# Side-chain recognition at the surface of a family I36 peptidase inhibitor protein

The target was a peptidase inhibitor family I36 protein from Pseudonocardiaceae, and the binder was a 74-residue miniprotein. All structures and effects described here were computed, and none was measured.

Target sequence: MTTRGLLTALALTAGALASSGMASSGMAVAQQPDPTCDRGEFCAWAGTNYTGKVHRLDLETANPSECIPLPDKFVARSFVNRLTRDASVFQGATCSTEAEFTTYPGKGTYVPDAPFVVRAIQVWEP

Starting binder sequence: MEIYRVTLNYLEGGEQKSEEFEADSLESAIKAAKELLKDKDDPEYEVIYKTDDFMIARIESENITYILEVRKIR

Structure prediction before any mutation:
């Protein structure tokens, strides 16, 4: 008779429901930072710690005189510079030096908490 | 009378690090930045961009690239 197996299976599933399955599965992707950024990209996230909406921008060939507003008036709170070039991040969407800005080295700068909200980028000569 | 904000941005051990301070001239800003690096060889710097009010330079010291920013704020 299969009744013994059914009762044992129900007891195990009730015990398993309480803790391990929900804690592990529910948090894995939605809460973890995702700093994935390919070589030759500048990547910018809406949230701190590389969370939320992201724009991965192919800027290795950007003109050094060009101010590059983030797409769609995006506002970033974390970013990664995987360009080979140094890059400035700007609080103002026009790269105004009257607002906040600062410059980070290329080749893998990871900034999990921007010192100010970022609206534009400028990429400097190698 | 003049005040400059001086920033060093760099990677050390894979971690982004920043130092910030004030100086009263471009010359004193560069000197103070180099003193923070504690490099015996007085490292050279390469100007990336410069205006009358602001400069970005690169300093190589102890196999670390430092981005030096000097901004006139007063």
């Amino acid at each position: 008779m299969t009744t013994r197996g059914l009762l044992t299976a129900l007891a195990l599933t009730a015990g398993a429901l309480a803790s391990s399955g929900m804690a592990s599965s529910g948090m894995a992707v939605a809460q973890q930072p995702d700093p994935t950024c390919d070589r030759g990209e500048f990547c910018a996230w809406a949230g701190t710690n590389y969370t939320g909406k992201v724009h991965r921008l192919d800027l290795e060939t950007a003109n050094p005189s060009e101010c590059i507003p983030l797409p769609d008036k995006f506002v970033a709170r974390s970013f990664v510079n995987r360009l080979t070039r140094d890059a400035s991040v700007f609080q103002g969407a026009t790269c105004s030096t009257e607002a906040e800005f600062t410059t980070y080295p290329g080749k893998g700068t990871y900034v999990p908490d921007a010192p100010f909200v970022v609206r534009a980028i400028q990429v400097w000569e190698p | 009378m003049e005040i400059y904000r001086v920033t060093l941005n760099y990677l050390e051990g894979g971690e982004q690090k920043s130092e910030e301070f004030e100086a009263d001239s471009l010359e004193s800003a560069i000197k103070a930045a180099k003193e923070l690096l504690k490099d015996k060889d007085d490292p050279e710097y390469e100007v990336i961009y410069k205006t009358d009010d602001f400069m970005i330079a690169r300093i190589e010291s102890e196999n670390i690239t430092y981005i030096l920013e000097v901004r006139k704020i007063r």

The site centered on a target strand running from F101 to Y104, preceded by the T97–E100 loop and followed by P105 and T109. D86 and the C-terminal W124 completed the surface, which the binder faced with a five-stranded sheet. Each mutant was built on, and compared with, the best design so far, called the template.

## L26F and I67L

The predicted consequence of L26F with I67L was greatly weakened binding. In the template, binder I67 on strand 5 lay against target D86, T103 and P105, whereas L26, in the helix, made no lasting target contact. The mutant could not be placed reliably. A larger helix residue may have disturbed the fold, but the mutations were not tested separately.

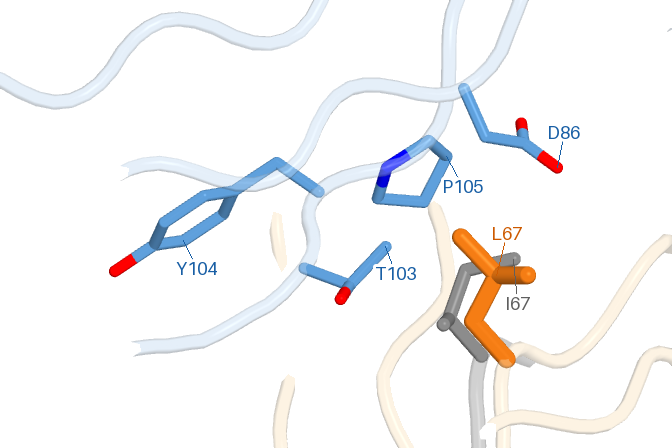
I67L beside target D86, T103, Y104 and P105, with the old side chain gray, the new one orange and target residues blue. These views use one predicted model apiece and draw its polar contacts as dashes; the discussion ignores those that don't recur across predictions.

## I48L and R71K

The affinity of the I48L/R71K mutant was estimated to be lower than the template's. On binder strand 3, I48 had rested on target W124, while leucine only grazed W124 and D86. On strand 5, lysine kept the arginine's contact with target F101 but lost its hydrogen bonds to the T97 and A99 backbone. Either loss may have mattered.

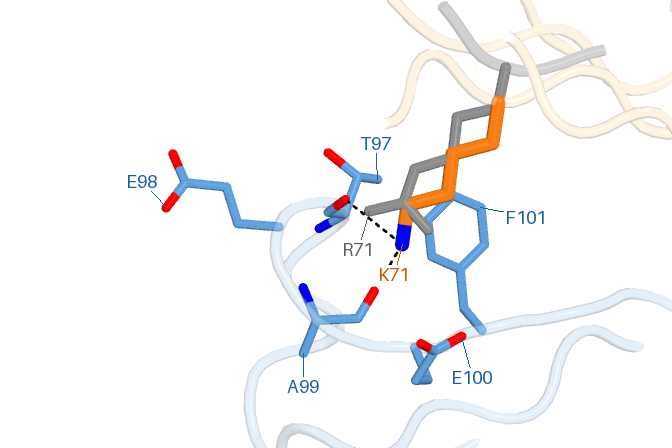
R71K with target T97 through F101.

## Y10V and R71V

Y10V with R71V was predicted to impair binding severely. Binder Y10, on strand 1, had only brushed target P105, and valine made no lasting contact. V71 touched target T97 and F101, but its side chain could donate no hydrogen bonds. The binder shifted, losing its R5 salt bridge to target E100 and its N9 hydrogen bond to the T103 backbone.

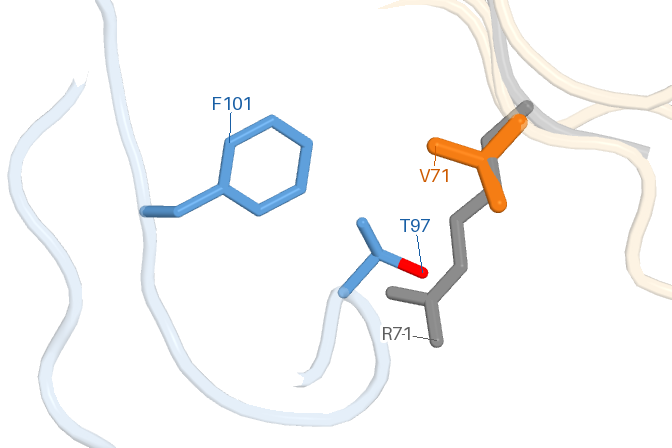
R71V with target T97 and F101, the old binder superimposed on the new pose.

## F54R and E69K

The F54R/E69K mutant looked, in the model, like a far worse binder than the template. Binder F54, on strand 4, had covered target T97 and F101, and E69, on strand 5, had hydrogen-bonded to T102 and T103. No dependable pose emerged. Placing a charge on a nonpolar patch and swapping a hydrogen-bond acceptor for a donor were both plausible causes.

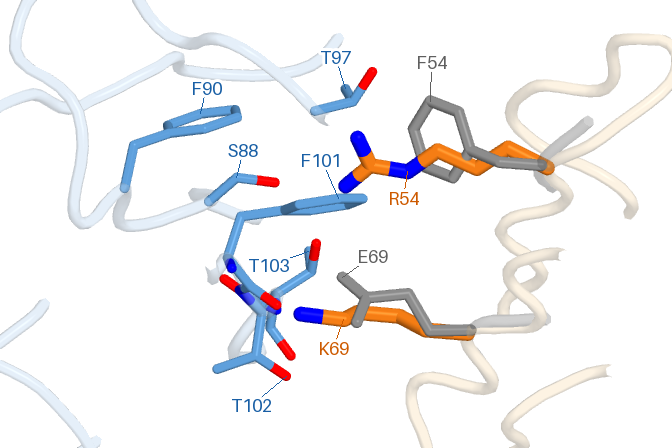
E69K and F54R near target T97, F101, T102 and T103, the mutant superimposed on the earlier pose.

## L11F and Y49L

For L11F with Y49L, the computed verdict was strongly unfavorable. On binder strand 1, F11 kept the leucine's contact with target T109 and added Y110. On strand 3, L49 still met target W124, as the tyrosine had. These contacts did not explain the decline.

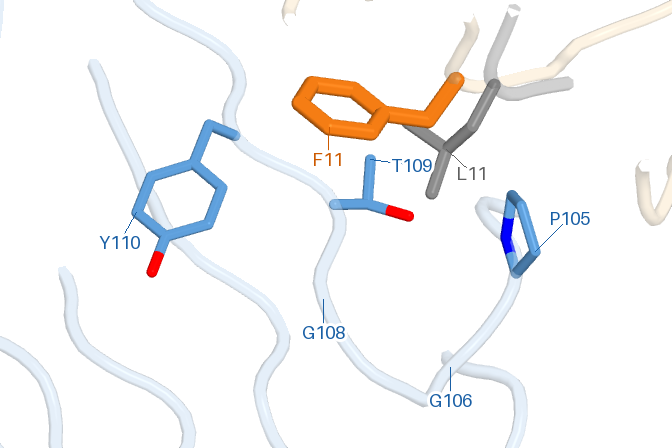
L11F with target P105, G106, G108, T109 and Y110.

## I56L and R71K

The expected consequence of I56L with R71K was essentially preserved binding. On binder strand 4, L56 lay against target T103 and W124 just as its isomer had. K71 touched target T97 and F101 without the arginine's backbone hydrogen bonds, while binder R58 gained one to the target E125 backbone. Gains and losses may have balanced, and the starting design remained the template.

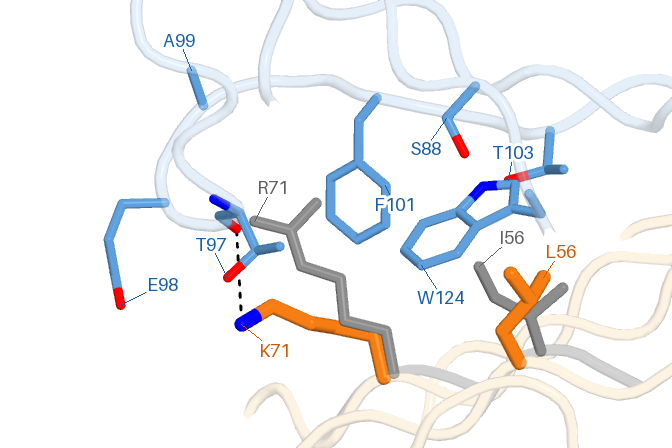
R71K and I56L with target T97, E98, A99, F101, T103 and W124.

## I67L and E69D

The affinity of the I67L/E69D mutant was estimated to be higher than the template's. Binder L67 kept the contacts with target D86, T103 and P105 and also reached Y104. D69, a methylene shorter than glutamate, retained the hydrogen bonds to target T102 and T103 and now nestled against T103. Binder R71 also gained a hydrogen bond to the target E98 backbone.

The shorter acid may have let the strands sit closer, though neither mutation could be credited alone. Both were carried forward.

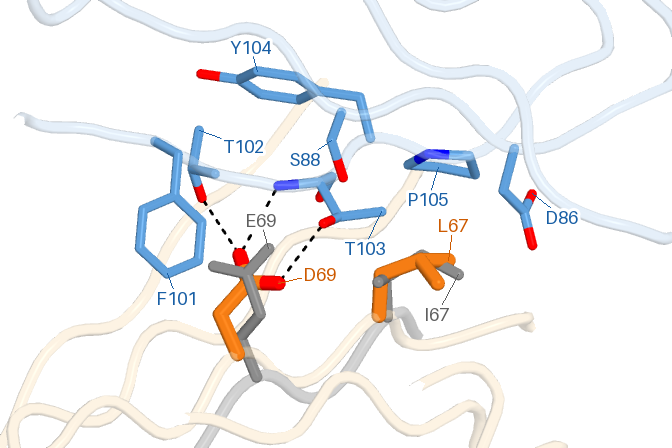
E69D and I67L with target D86 and F101 through P105.

## Q16F and R71K

Q16F with R71K was predicted to impair binding. On binder strand 2, Q16 had lain against target Y104 and T109, and phenylalanine added P105. K71 kept the hydrogen bonds to the target's loop backbone, but not the salt bridge that R71 made with E100 in this template. Binder N9 and D69 both lost hydrogen bonds to target T102, suggesting that the added contact came at the expense of central pairing.

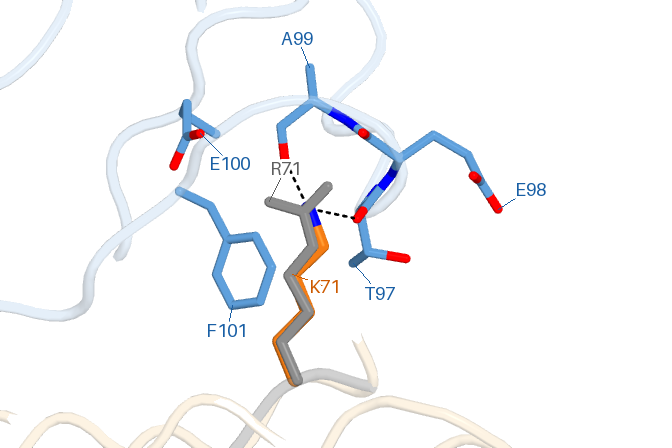
R71K beside the target T97–E100 loop and F101.

## Q16L and R71K

The Q16L/R71K mutant looked, by prediction, like a better binder than the template. Binder L16 offered a nonpolar surface to target Y104 and T109, and K71 again bonded to the T97, E98 and A99 backbone without the E100 salt bridge. This time the hydrogen bonds to T102 survived.

Only position 16 distinguished this mutant from the preceding one, so leucine was favored over phenylalanine there, perhaps because it covered the tyrosine ring without crowding. Q16L and R71K entered the template.

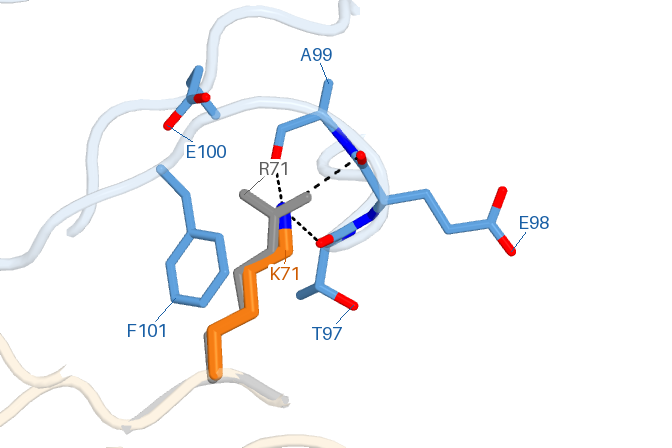
R71K with target T97, E98, A99, E100 and F101.

## L11P and L67Y

For L11P with L67Y, the predicted verdict was strongly unfavorable. Binder L11 had contacted target P105 and T109, and L67 had fitted among D86, T103, Y104 and P105. The mutant found no credible placement. Proline, lacking a backbone NH, could have distorted strand 1, and tyrosine may have been too large for position 67.

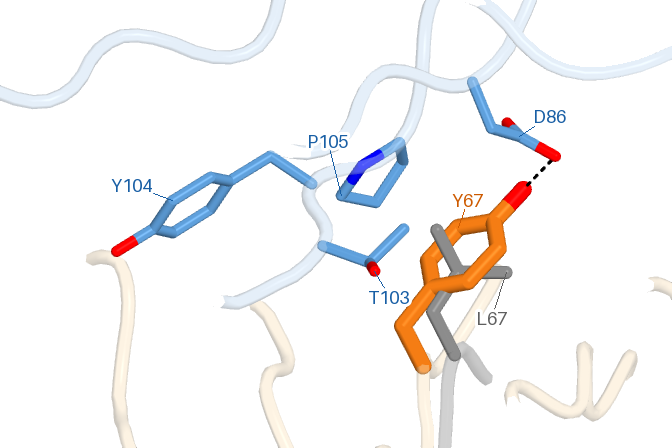
L67Y with target D86, T103, Y104 and P105.

## N9A and I56F

The computed consequence of N9A with I56F was greatly weakened binding. On binder strand 1, N9 had hydrogen-bonded to target T102 and the T103 backbone, which a methyl side chain cannot do. Phenylalanine brought a rigid ring to where I56 had fitted against target F101, T103 and W124. The pose became uncertain, and either change could have been responsible.

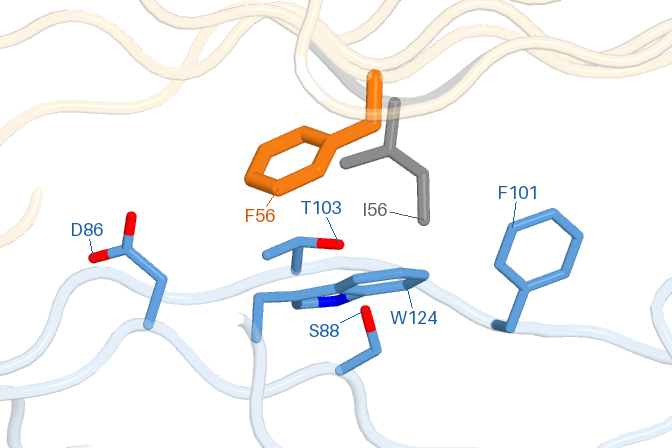
I56F with target D86, S88, F101, T103 and W124.

## T7Q and K71L

The affinity of the T7Q/K71L mutant was estimated to be far below the template's. Binder T7, on strand 1, had only skimmed target T102, whereas K71 had bonded to the T97–A99 backbone. No reliable complex was obtained. Like valine earlier, leucine offered the loop's carbonyls no donor, although the longer Q7 may also have interfered.

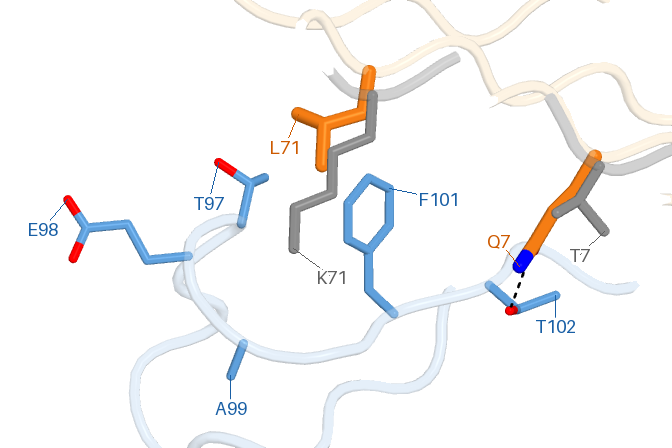
K71L and T7Q with target T97, E98, A99, F101 and T102.

## L16I and D69E

L16I with D69E was predicted to cause a large impairment. Binder I16 still touched target Y104 and T109, and E69 kept the aspartate's partners, F101, T102 and T103. However, binder K71 lost its hydrogen bonds to the target E98 and A99 backbone. The longer acid may have displaced its strand neighbor, but a cost from isoleucine's branching could not be excluded.

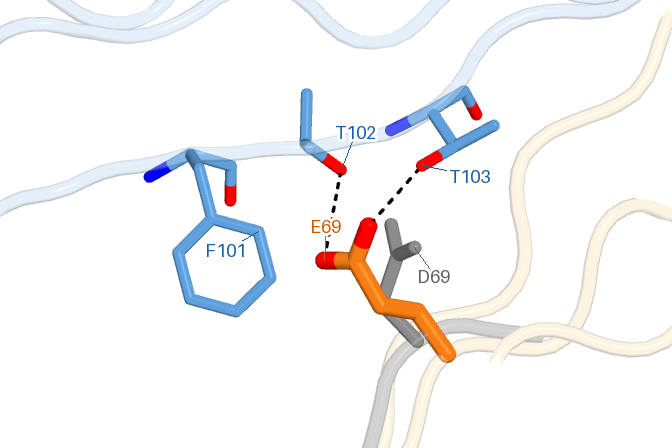
D69E with target F101, T102 and T103.

## I48L and F54V

The I48L/F54V mutant looked, in the model, like a better binder than the template. Binder L48 sat on target W124, and V54 maintained the phenylalanine's contacts with T97 and F101. Binder R58 gained a hydrogen bond to the backbone of target P126.

Valine, compact and well suited to strands, may have allowed a closer fit. I48L had earlier appeared in a mutant that fared worse, so its contribution remained unclear. Both mutations were retained.

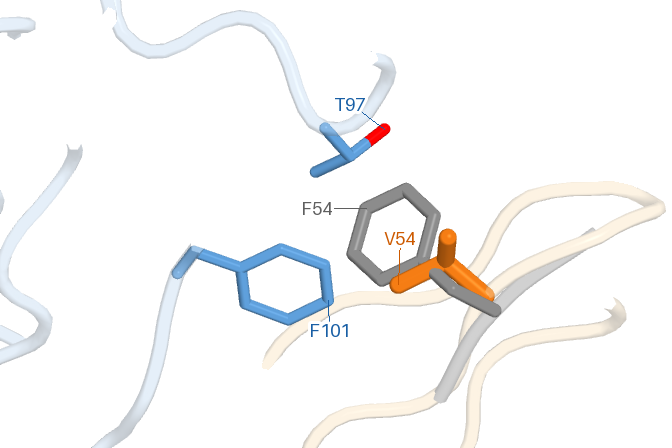
F54V with target T97 and F101.

## L16F and L67A

For L16F with L67A, the modelled verdict was strongly unfavorable. Binder F16 left target Y104 and T109 for P35 and Y110. A67 gave up the leucine's contacts around T103 and merely grazed T109 and Y110, while binder L11 lost P105 and T109. A cavity at 67, extra bulk at 16, or both had probably upset the fit.

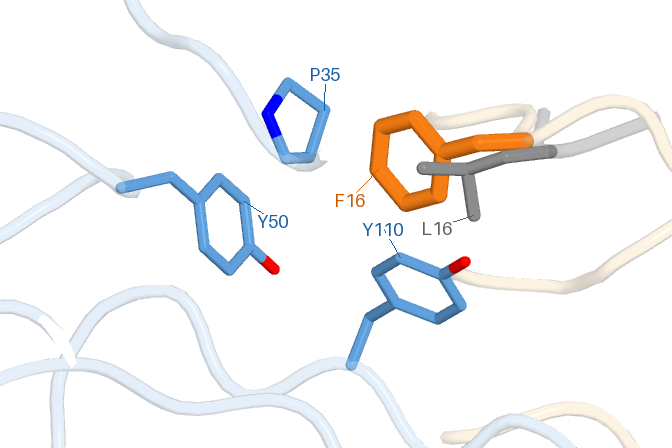
L16F with target P35, Y50 and Y110, the old binder superimposed on the new pose.

## Y10L and I56Y

The predicted consequence of Y10L with I56Y was much weaker binding, and the mutant had no trustworthy pose. Binder Y10 had been marginal to target P105, whereas I56 had been set against F101, T103 and W124. Together with the I56F mutant, this suggested too little room for a ring at 56, though neither substitution was tested alone.

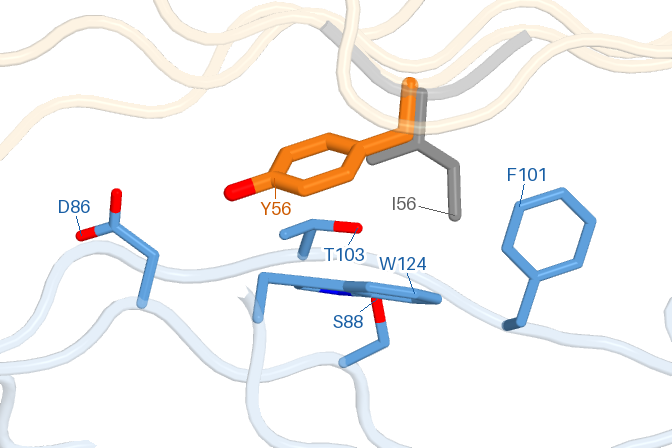
I56Y with target D86, S88, F101, T103 and W124, the mutant superimposed on the earlier pose.

## Y4F and E62N

The affinity of the Y4F/E62N mutant was estimated to be close to the template's. Neither binder position, 4 on strand 1 or 62 in a loop, held a lasting target contact before or after mutation. Removing a hydroxyl and a charge away from the interface apparently mattered little, and the template was kept.

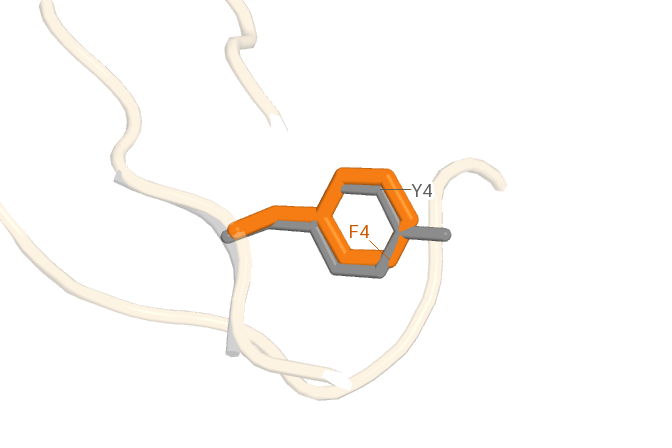
Y4F, with no target residue near enough to be drawn.

## Y10L and D69E

Y10L with D69E was predicted to impair binding. Binder L10 brushed target P105 as tyrosine had, and E69 kept the contacts with F101, T102 and T103. Binder K71 again lost its hydrogen bond to the target E98 backbone. That this loss accompanied both D69E mutants supported the inference that the acid's length affected its neighbor.

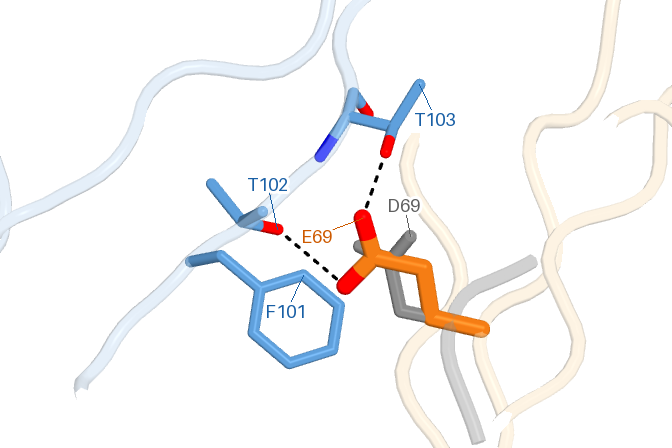
D69E beside target F101, T102 and T103.

## What the target wanted

The best design combined Q16L, I48L, F54V, I67L, E69D and R71K. It was predicted to bind far better than the starting design, with a confidently modelled interface.

Final binder sequence: MEIYRVTLNYLEGGELKSEEFEADSLESAIKAAKELLKDKDDPEYEVLYKTDDVMIARIESENITYLLDVKKIR

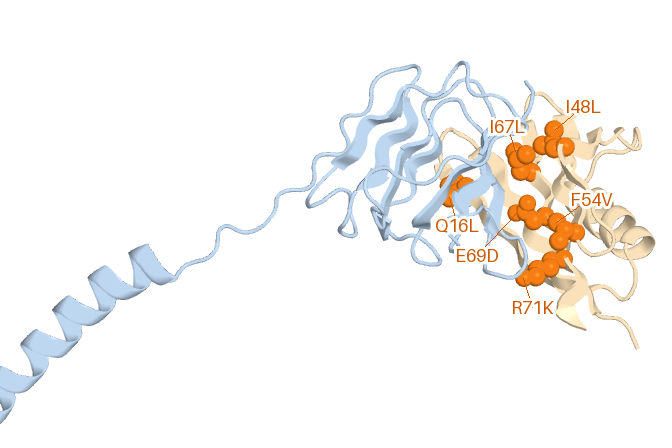
The final complex, with the target pale blue, the binder pale orange and side chains that differ from the start shown as orange spheres.

The predictions favored a polar center, with binder N9 and a short acid, D69, hydrogen-bonding to target T102 and T103. Around it, basic side chains met acids and backbone carbonyls: binder K71 at the T97–A99 loop, R5 at E100, and R58 at D86 and the C-terminal backbone.

The nonpolar contacts favored mostly modest aliphatic residues. Binder L11, L16 and L67 covered target Y104, P105 and T109, V54 and I56 flanked F101, and L48, Y49 and I56 met W124.

Since the mutations came in pairs, the cautions were less certain. The predictions disfavored mutants with aromatic rings at binder positions 11, 16, 56 or 67, proline at 11, alanine at 9 or 67, arginine at 54, glutamate or lysine at 69, or a side chain unable to donate hydrogen bonds at 71.